User: What surface does this minibinder cover on its target, a MoaD/ThiS family protein from Bacillota?

Target: MNITVKLYSVFRLEYDNYNSYNGEKGLKVDLDRNSTILDLLRMLKIDPQRVSLVRVNERIVKDYNSILSSGDTIELFPFFGGG

Starting binder: SLEEDIEDIRELLENAAKEVVEELEEVREKLEKGDLEEAKKMLRDAFNEAEEYIENIVEPFSNVPISPEELRNVFMSLVKEELRKQ

This is the structural model for those sequences.
């Protein structure tokens, strides 16, 4: 399944150091079906403890075991002190 | 909606305020040891980092009519609230 990931603050800077990040369009990511937010973080090599807030389709989701759907837009906001 | 975005900003600011309060505990330890100049630097750095972070994370909320000064005031109020919970 294909999703869009938007990285903010230090997450964007860390990603942009190694790859081109397309700002407001976000990053296209392919995940296996039934992948969760936690699976996405694992793929992106983002420690879940560094994440302050996750939005899925502009709504906060706090349960990282939530299953993602194709076409979802995921926004990842870091903590500032750990990142 | 505007109301949902305001609540999302508030939660991000609350999380940042909790981080600052944790850093202030280290500042307190430096003060107790008499490391005054180091404590001042840590305090200044913690708030400068928080301010920069706040400016960067409001990007997706461009339709919310809140000034940087208003954001700073809300943030400082949240820091004070977190300190009272100690």

Model: The binder's first two helices cover target strand residues Y8, L53, R55 and F77, reaching helix residue R12 and loop residues S9, F79 and F80. Much of this surface is aromatic or aliphatic, with arginines available for salt bridges. Nothing here is measured: the structures and all effects on binding are computed.

User: Call the best design so far the parent. What is the expected outcome of binder mutations N56H and P60A together?

Model: Probably improved binding, so this mutant becomes the parent. In helix 2, N56 only grazes target S9, whereas histidine lies against target Y8 and R12 and hydrogen-bonds to R12 and the S9 backbone. A60 keeps proline's contacts with target Y8 and F77 and adds a backbone hydrogen bond to target R55, although binder D5 and D8 lose their salt bridges there. Neither mutation can take sole credit.

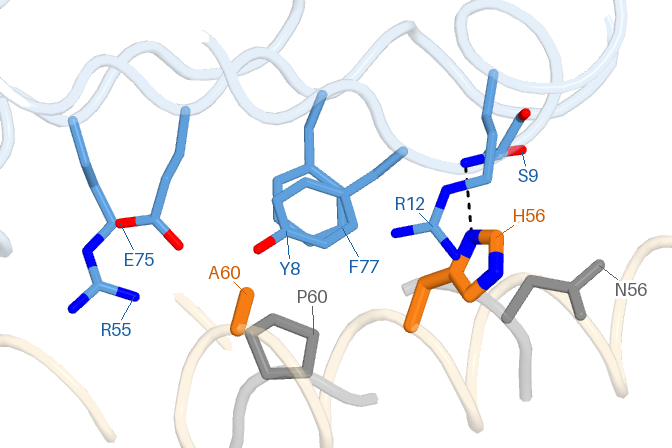
N56H and P60A, with old side chains gray, new ones orange, and target residues including Y8, R12, R55 and F77 blue. The close-ups each come from a single predicted structure, whose polar contacts are dashed; the discussion ignores those that don't recur across predictions.

User: After K33R, D35E and H56N, how well does it bind?

Model: Probably less well than the parent, which stays. Binder positions 33, in helix 1, and 35, in a loop, make no lasting target contact. Asparagine at 56 still reaches target Y8 and S9 but loses R12, the likeliest cause, though this mutant does not isolate it.

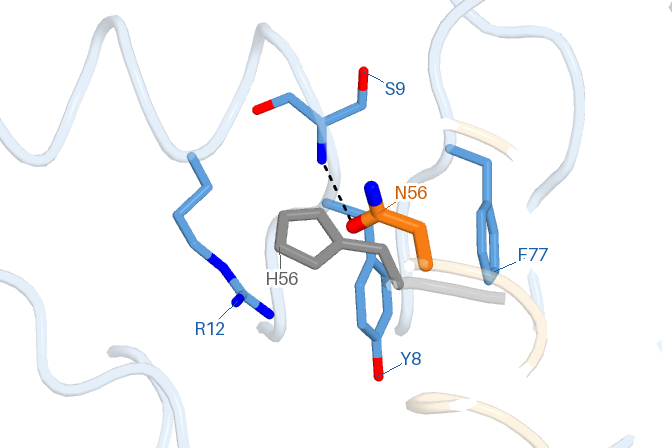
H56N beside target Y8, S9, R12 and F77.

User: Does it bind better with E59N?

Model: No, it is predicted to bind far worse. E59, in helix 2, rests against target Y8 and forms a salt bridge with target R12. The mutant cannot be placed reliably on the target, perhaps because the shorter, neutral asparagine gives up that charge pairing.

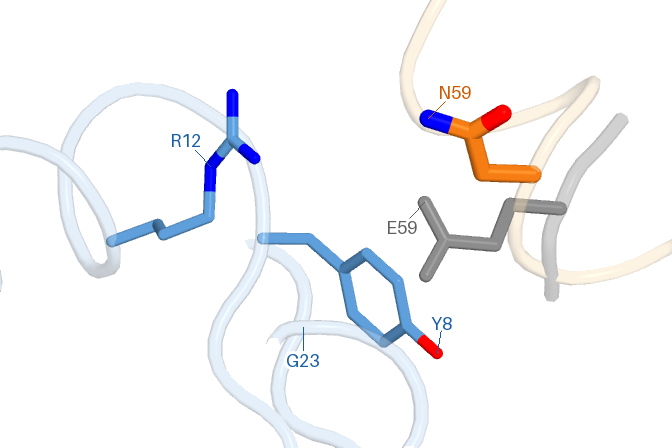
E59N beside target Y8, R12 and G23.

User: Would Y53D make a stronger or a weaker candidate?

Model: Far weaker, by prediction. Y53, in helix 2, touches target S9, F77 and F80 and hydrogen-bonds to the P78 backbone. Aspartate leaves no dependable binding pose; a small charged group presumably cannot replace a ring among aromatic neighbours.

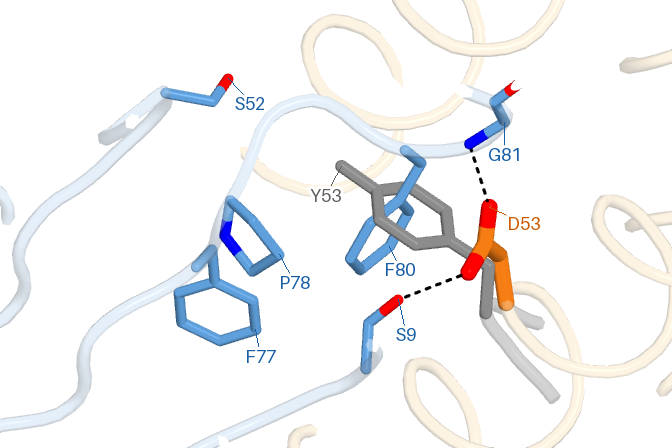
Y53D near target S9, F77, P78 and F80.

User: Would D8T be preferred over the parent?

Model: Yes, it is expected to bind better and is carried forward. In the parent, this helix 1 aspartate touches only target I60. Threonine keeps that contact and adds target L53, so its methyl group and lack of charge plausibly suit this aliphatic patch.

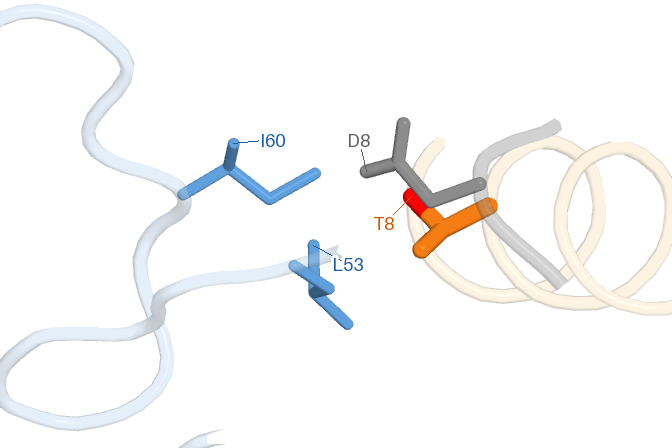
D8T beside target L53 and I60.

User: What outcome is expected from H56N alone?

Model: Probably greatly diminished binding, so histidine stays. Asparagine retains the hydrogen bond to the target S9 backbone and touches target F77, but loses Y8 and R12. Binder I57 also parts from F77. This suggests that the backbone bond is insufficient without the ring's wider reach.

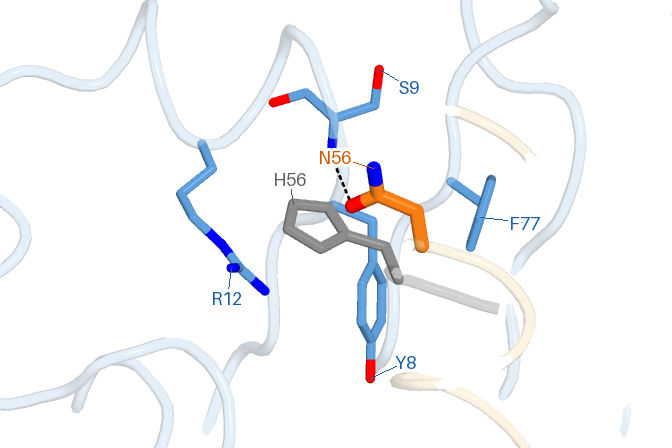
H56N with target Y8, S9, R12 and F77.

User: How well does it bind after E59K?

Model: Probably far less well than before. Lysine puts a positive charge where glutamate pairs with target R12, and no trustworthy pose emerges. Repulsion may contribute, but neutral asparagine also fares badly, which points to the missing negative charge.

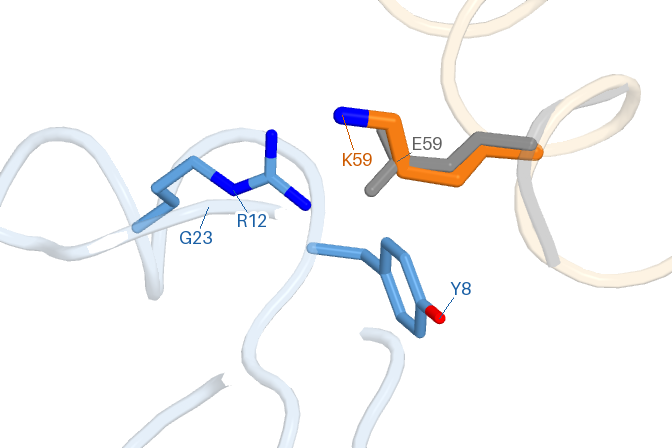
E59K laid onto the earlier design's pose, near target Y8, R12 and G23.

User: Does E22R make it bind better?

Model: Yes, modelled binding improves, and this mutant becomes the parent. Neither side chain at this helix 1 position holds a contact with the target, so the contacts do not explain the gain.

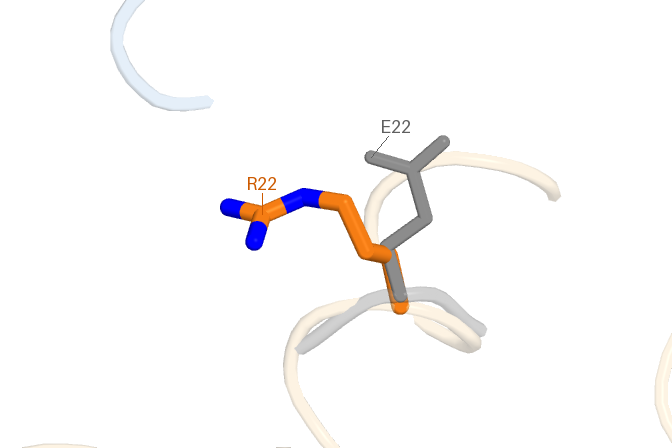
E22R, with no target residue close enough to draw.

User: Is the E49K mutant a stronger or a weaker candidate?

Model: Much weaker, the prediction says. E49, in helix 2, leans on target F80 and hydrogen-bonds to the G81 backbone. Lysine keeps the F80 contact but loses the bond, plausibly because its side chain cannot accept one. Binder H56 also loses its hydrogen bond to target R12, and binder L12 leaves target L53.

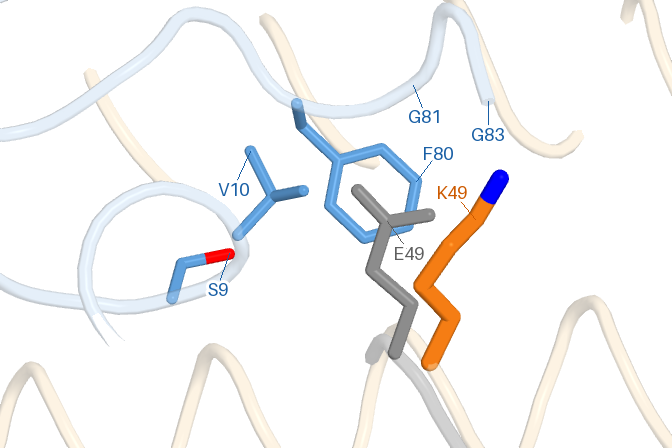
E49K near target V10, F80 and G81.

User: Would H56L be preferred for engaging the target?

Model: No, the parent is predicted to bind far better. Leucine touches target F77 in place of Y8, S9 and R12, and the binder shifts, taking its T8 off target L53 and I60. Hydrophobic bulk apparently cannot replace a ring that both packs and hydrogen-bonds.

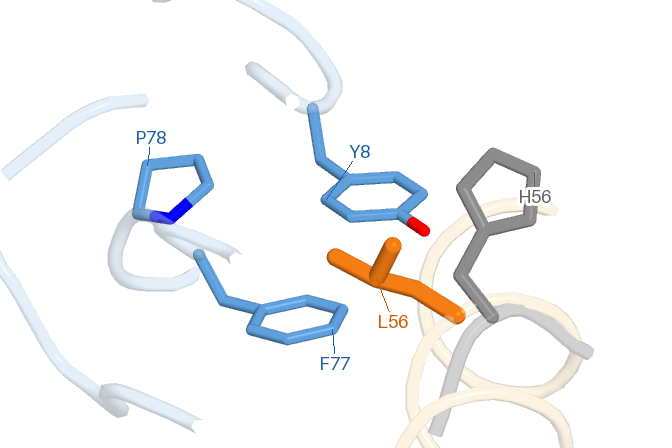
H56L near target Y8, F77 and P78, with the old binder laid onto the new pose.

User: What is the expected outcome of E23M, D45E and Y53T?

Model: Probably diminished binding, so none is kept. M23, in helix 1, settles against target G81, which glutamate only skims, and E45, in helix 2, newly brushes target G81 and G82. T53 gives up tyrosine's packing and hydrogen bond, scarcely reaching target F80. The pose moves, and binder A16 and E19 lose F80. Given Y53D, the missing ring is the main suspect, though the mutations are not separated.

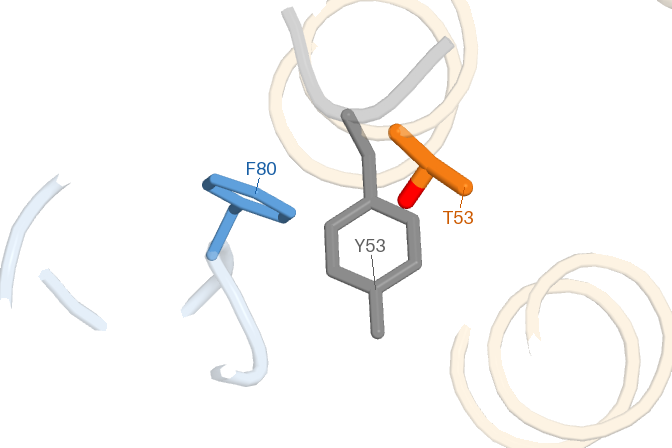
Y53T near target F80, with the old binder laid onto the new pose.

User: After E52F and H56N, how well does it bind?

Model: Probably less well than before. In helix 2, E52 only grazes target S9 and V10, while phenylalanine sits against S9 and L13. However, N56 again loses target R12, and the added packing seems not to make up for it.

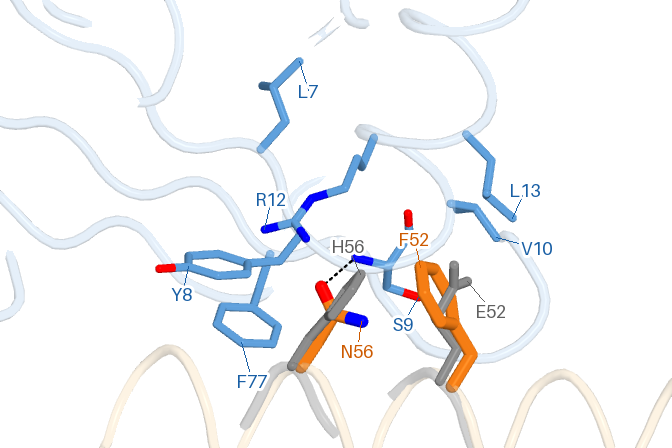
E52F and H56N near target Y8, S9, R12 and L13.

User: Does it bind better with V74M?

Model: No, predicted binding is about the same, and the parent stays. This helix 3 position makes no persistent target contact with either side chain.

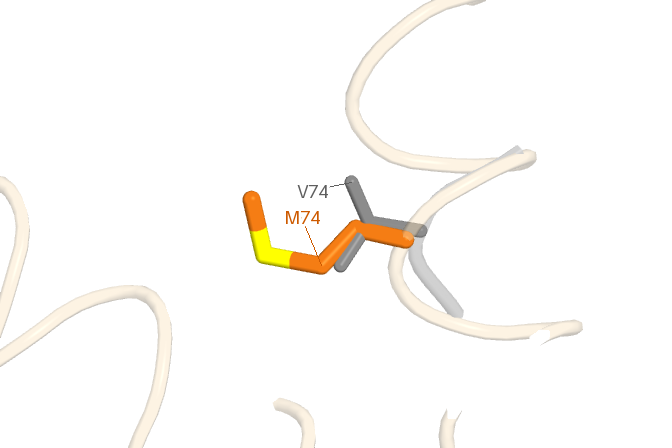
V74M, with no target residue near enough to show.

User: Would E23D give a stronger or a weaker candidate?

Model: Weaker, as modelled. E23 lightly touches target F80 and G81, and the shorter aspartate falls out of reach. So faint a contact may explain only part of the drop.

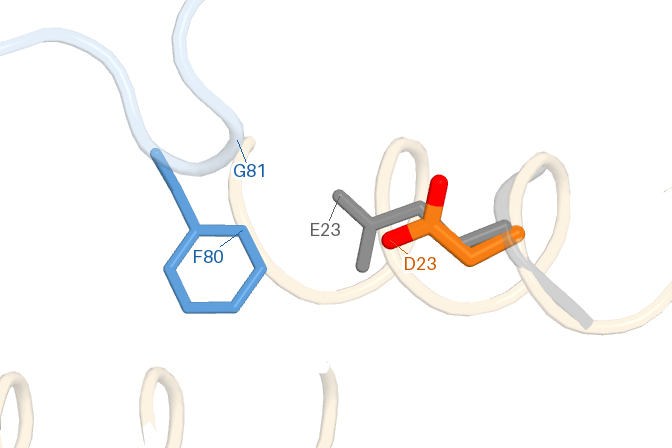
E23D near target F80 and G81.

User: Would a mutant with E19G, V20A and E23M be preferred over the parent?

Model: Yes, it is computed to bind better, and all three helix 1 mutations are kept. G19 largely gives up glutamate's contact with target F80, A20 retains valine's, and M23 now lies against F80 and G81. Binder L12, E49 and Y53 gain contacts with target F77, V10 and P78, respectively. The smaller residues may let the target loop settle against methionine, but individual contributions are unknown.

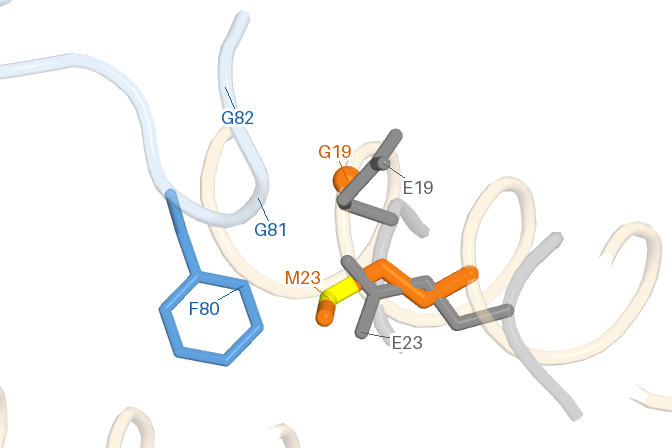
E19G and E23M beside target F80, G81 and G82.

User: What is E52L expected to do?

Model: Probably leave binding unchanged, so it is not adopted. Leucine meets target S9 and L13, where glutamate only brushes S9. Extra packing at this spot appears to bring little.

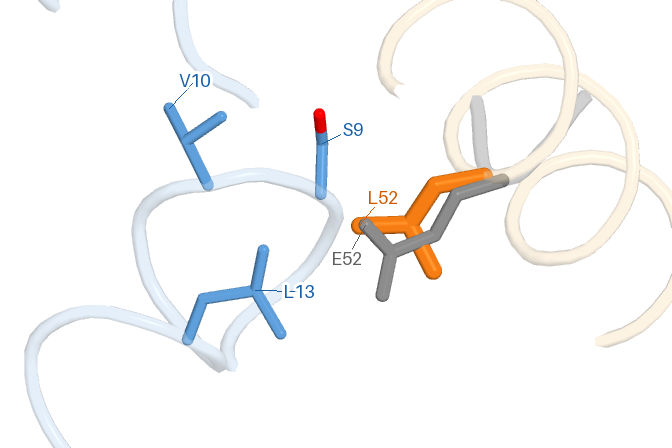
E52L beside target S9, V10 and L13.

User: How well does it bind after E26Q?

Model: Probably about as well as before, and the parent stands. Neither glutamate nor glutamine at this helix 1 position consistently reaches the target.

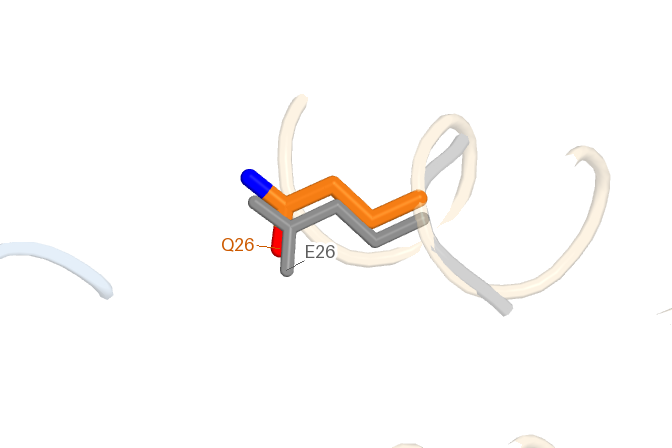
E26Q, with no target residue within drawing distance.

User: Which design is best overall?

Model: The one carrying D8T, E19G, V20A, E22R, E23M, N56H and P60A. It is predicted to bind far better than the starting binder, with a confidently modelled interface.

Final binder: SLEEDIETIRELLENAAKGAVRMLEEVREKLEKGDLEEAKKMLRDAFNEAEEYIEHIVEAFSNVPISPEELRNVFMSLVKEELRKQ

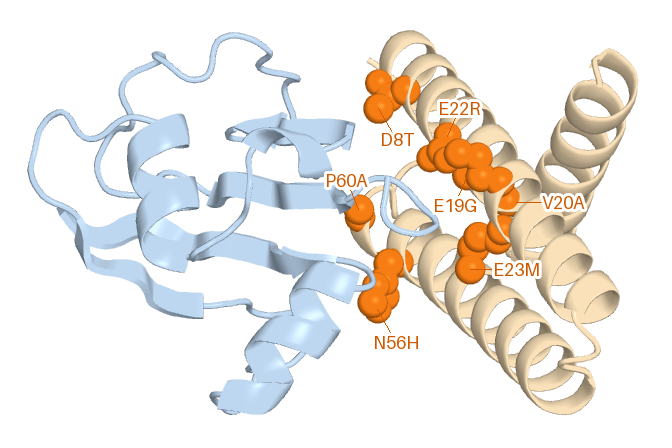
The final complex, with the target pale blue, the binder pale orange, and side chains that differ from the start as orange spheres.

User: What does this target want from a binder?

Model: The predictions favor a helix 2 that combines rings with well-placed acids. Binder Y53 supplies an aromatic ring against target F77 and F80 and a hydrogen bond to the P78 backbone. Binder H56 offers a polar ring spanning target Y8, S9 and R12. Glutamate at binder 59 pairs with target R12, and glutamate at 49 bonds to the target G81 backbone.

On helix 1, they favor uncharged packing: T8 and L12 over target L53, I60 and F77, and small residues at 19 and 20 combined with M23 around target F80. Binder A60 is supported only alongside H56, and R22 helps for reasons the contacts do not reveal.

They disfavor small polar residues at binder 53, asparagine or leucine at 56, losing the acid at 49 or 59, and shortening 23 to aspartate. Added hydrophobic contact, as at binder 52, does not by itself promise better predicted binding.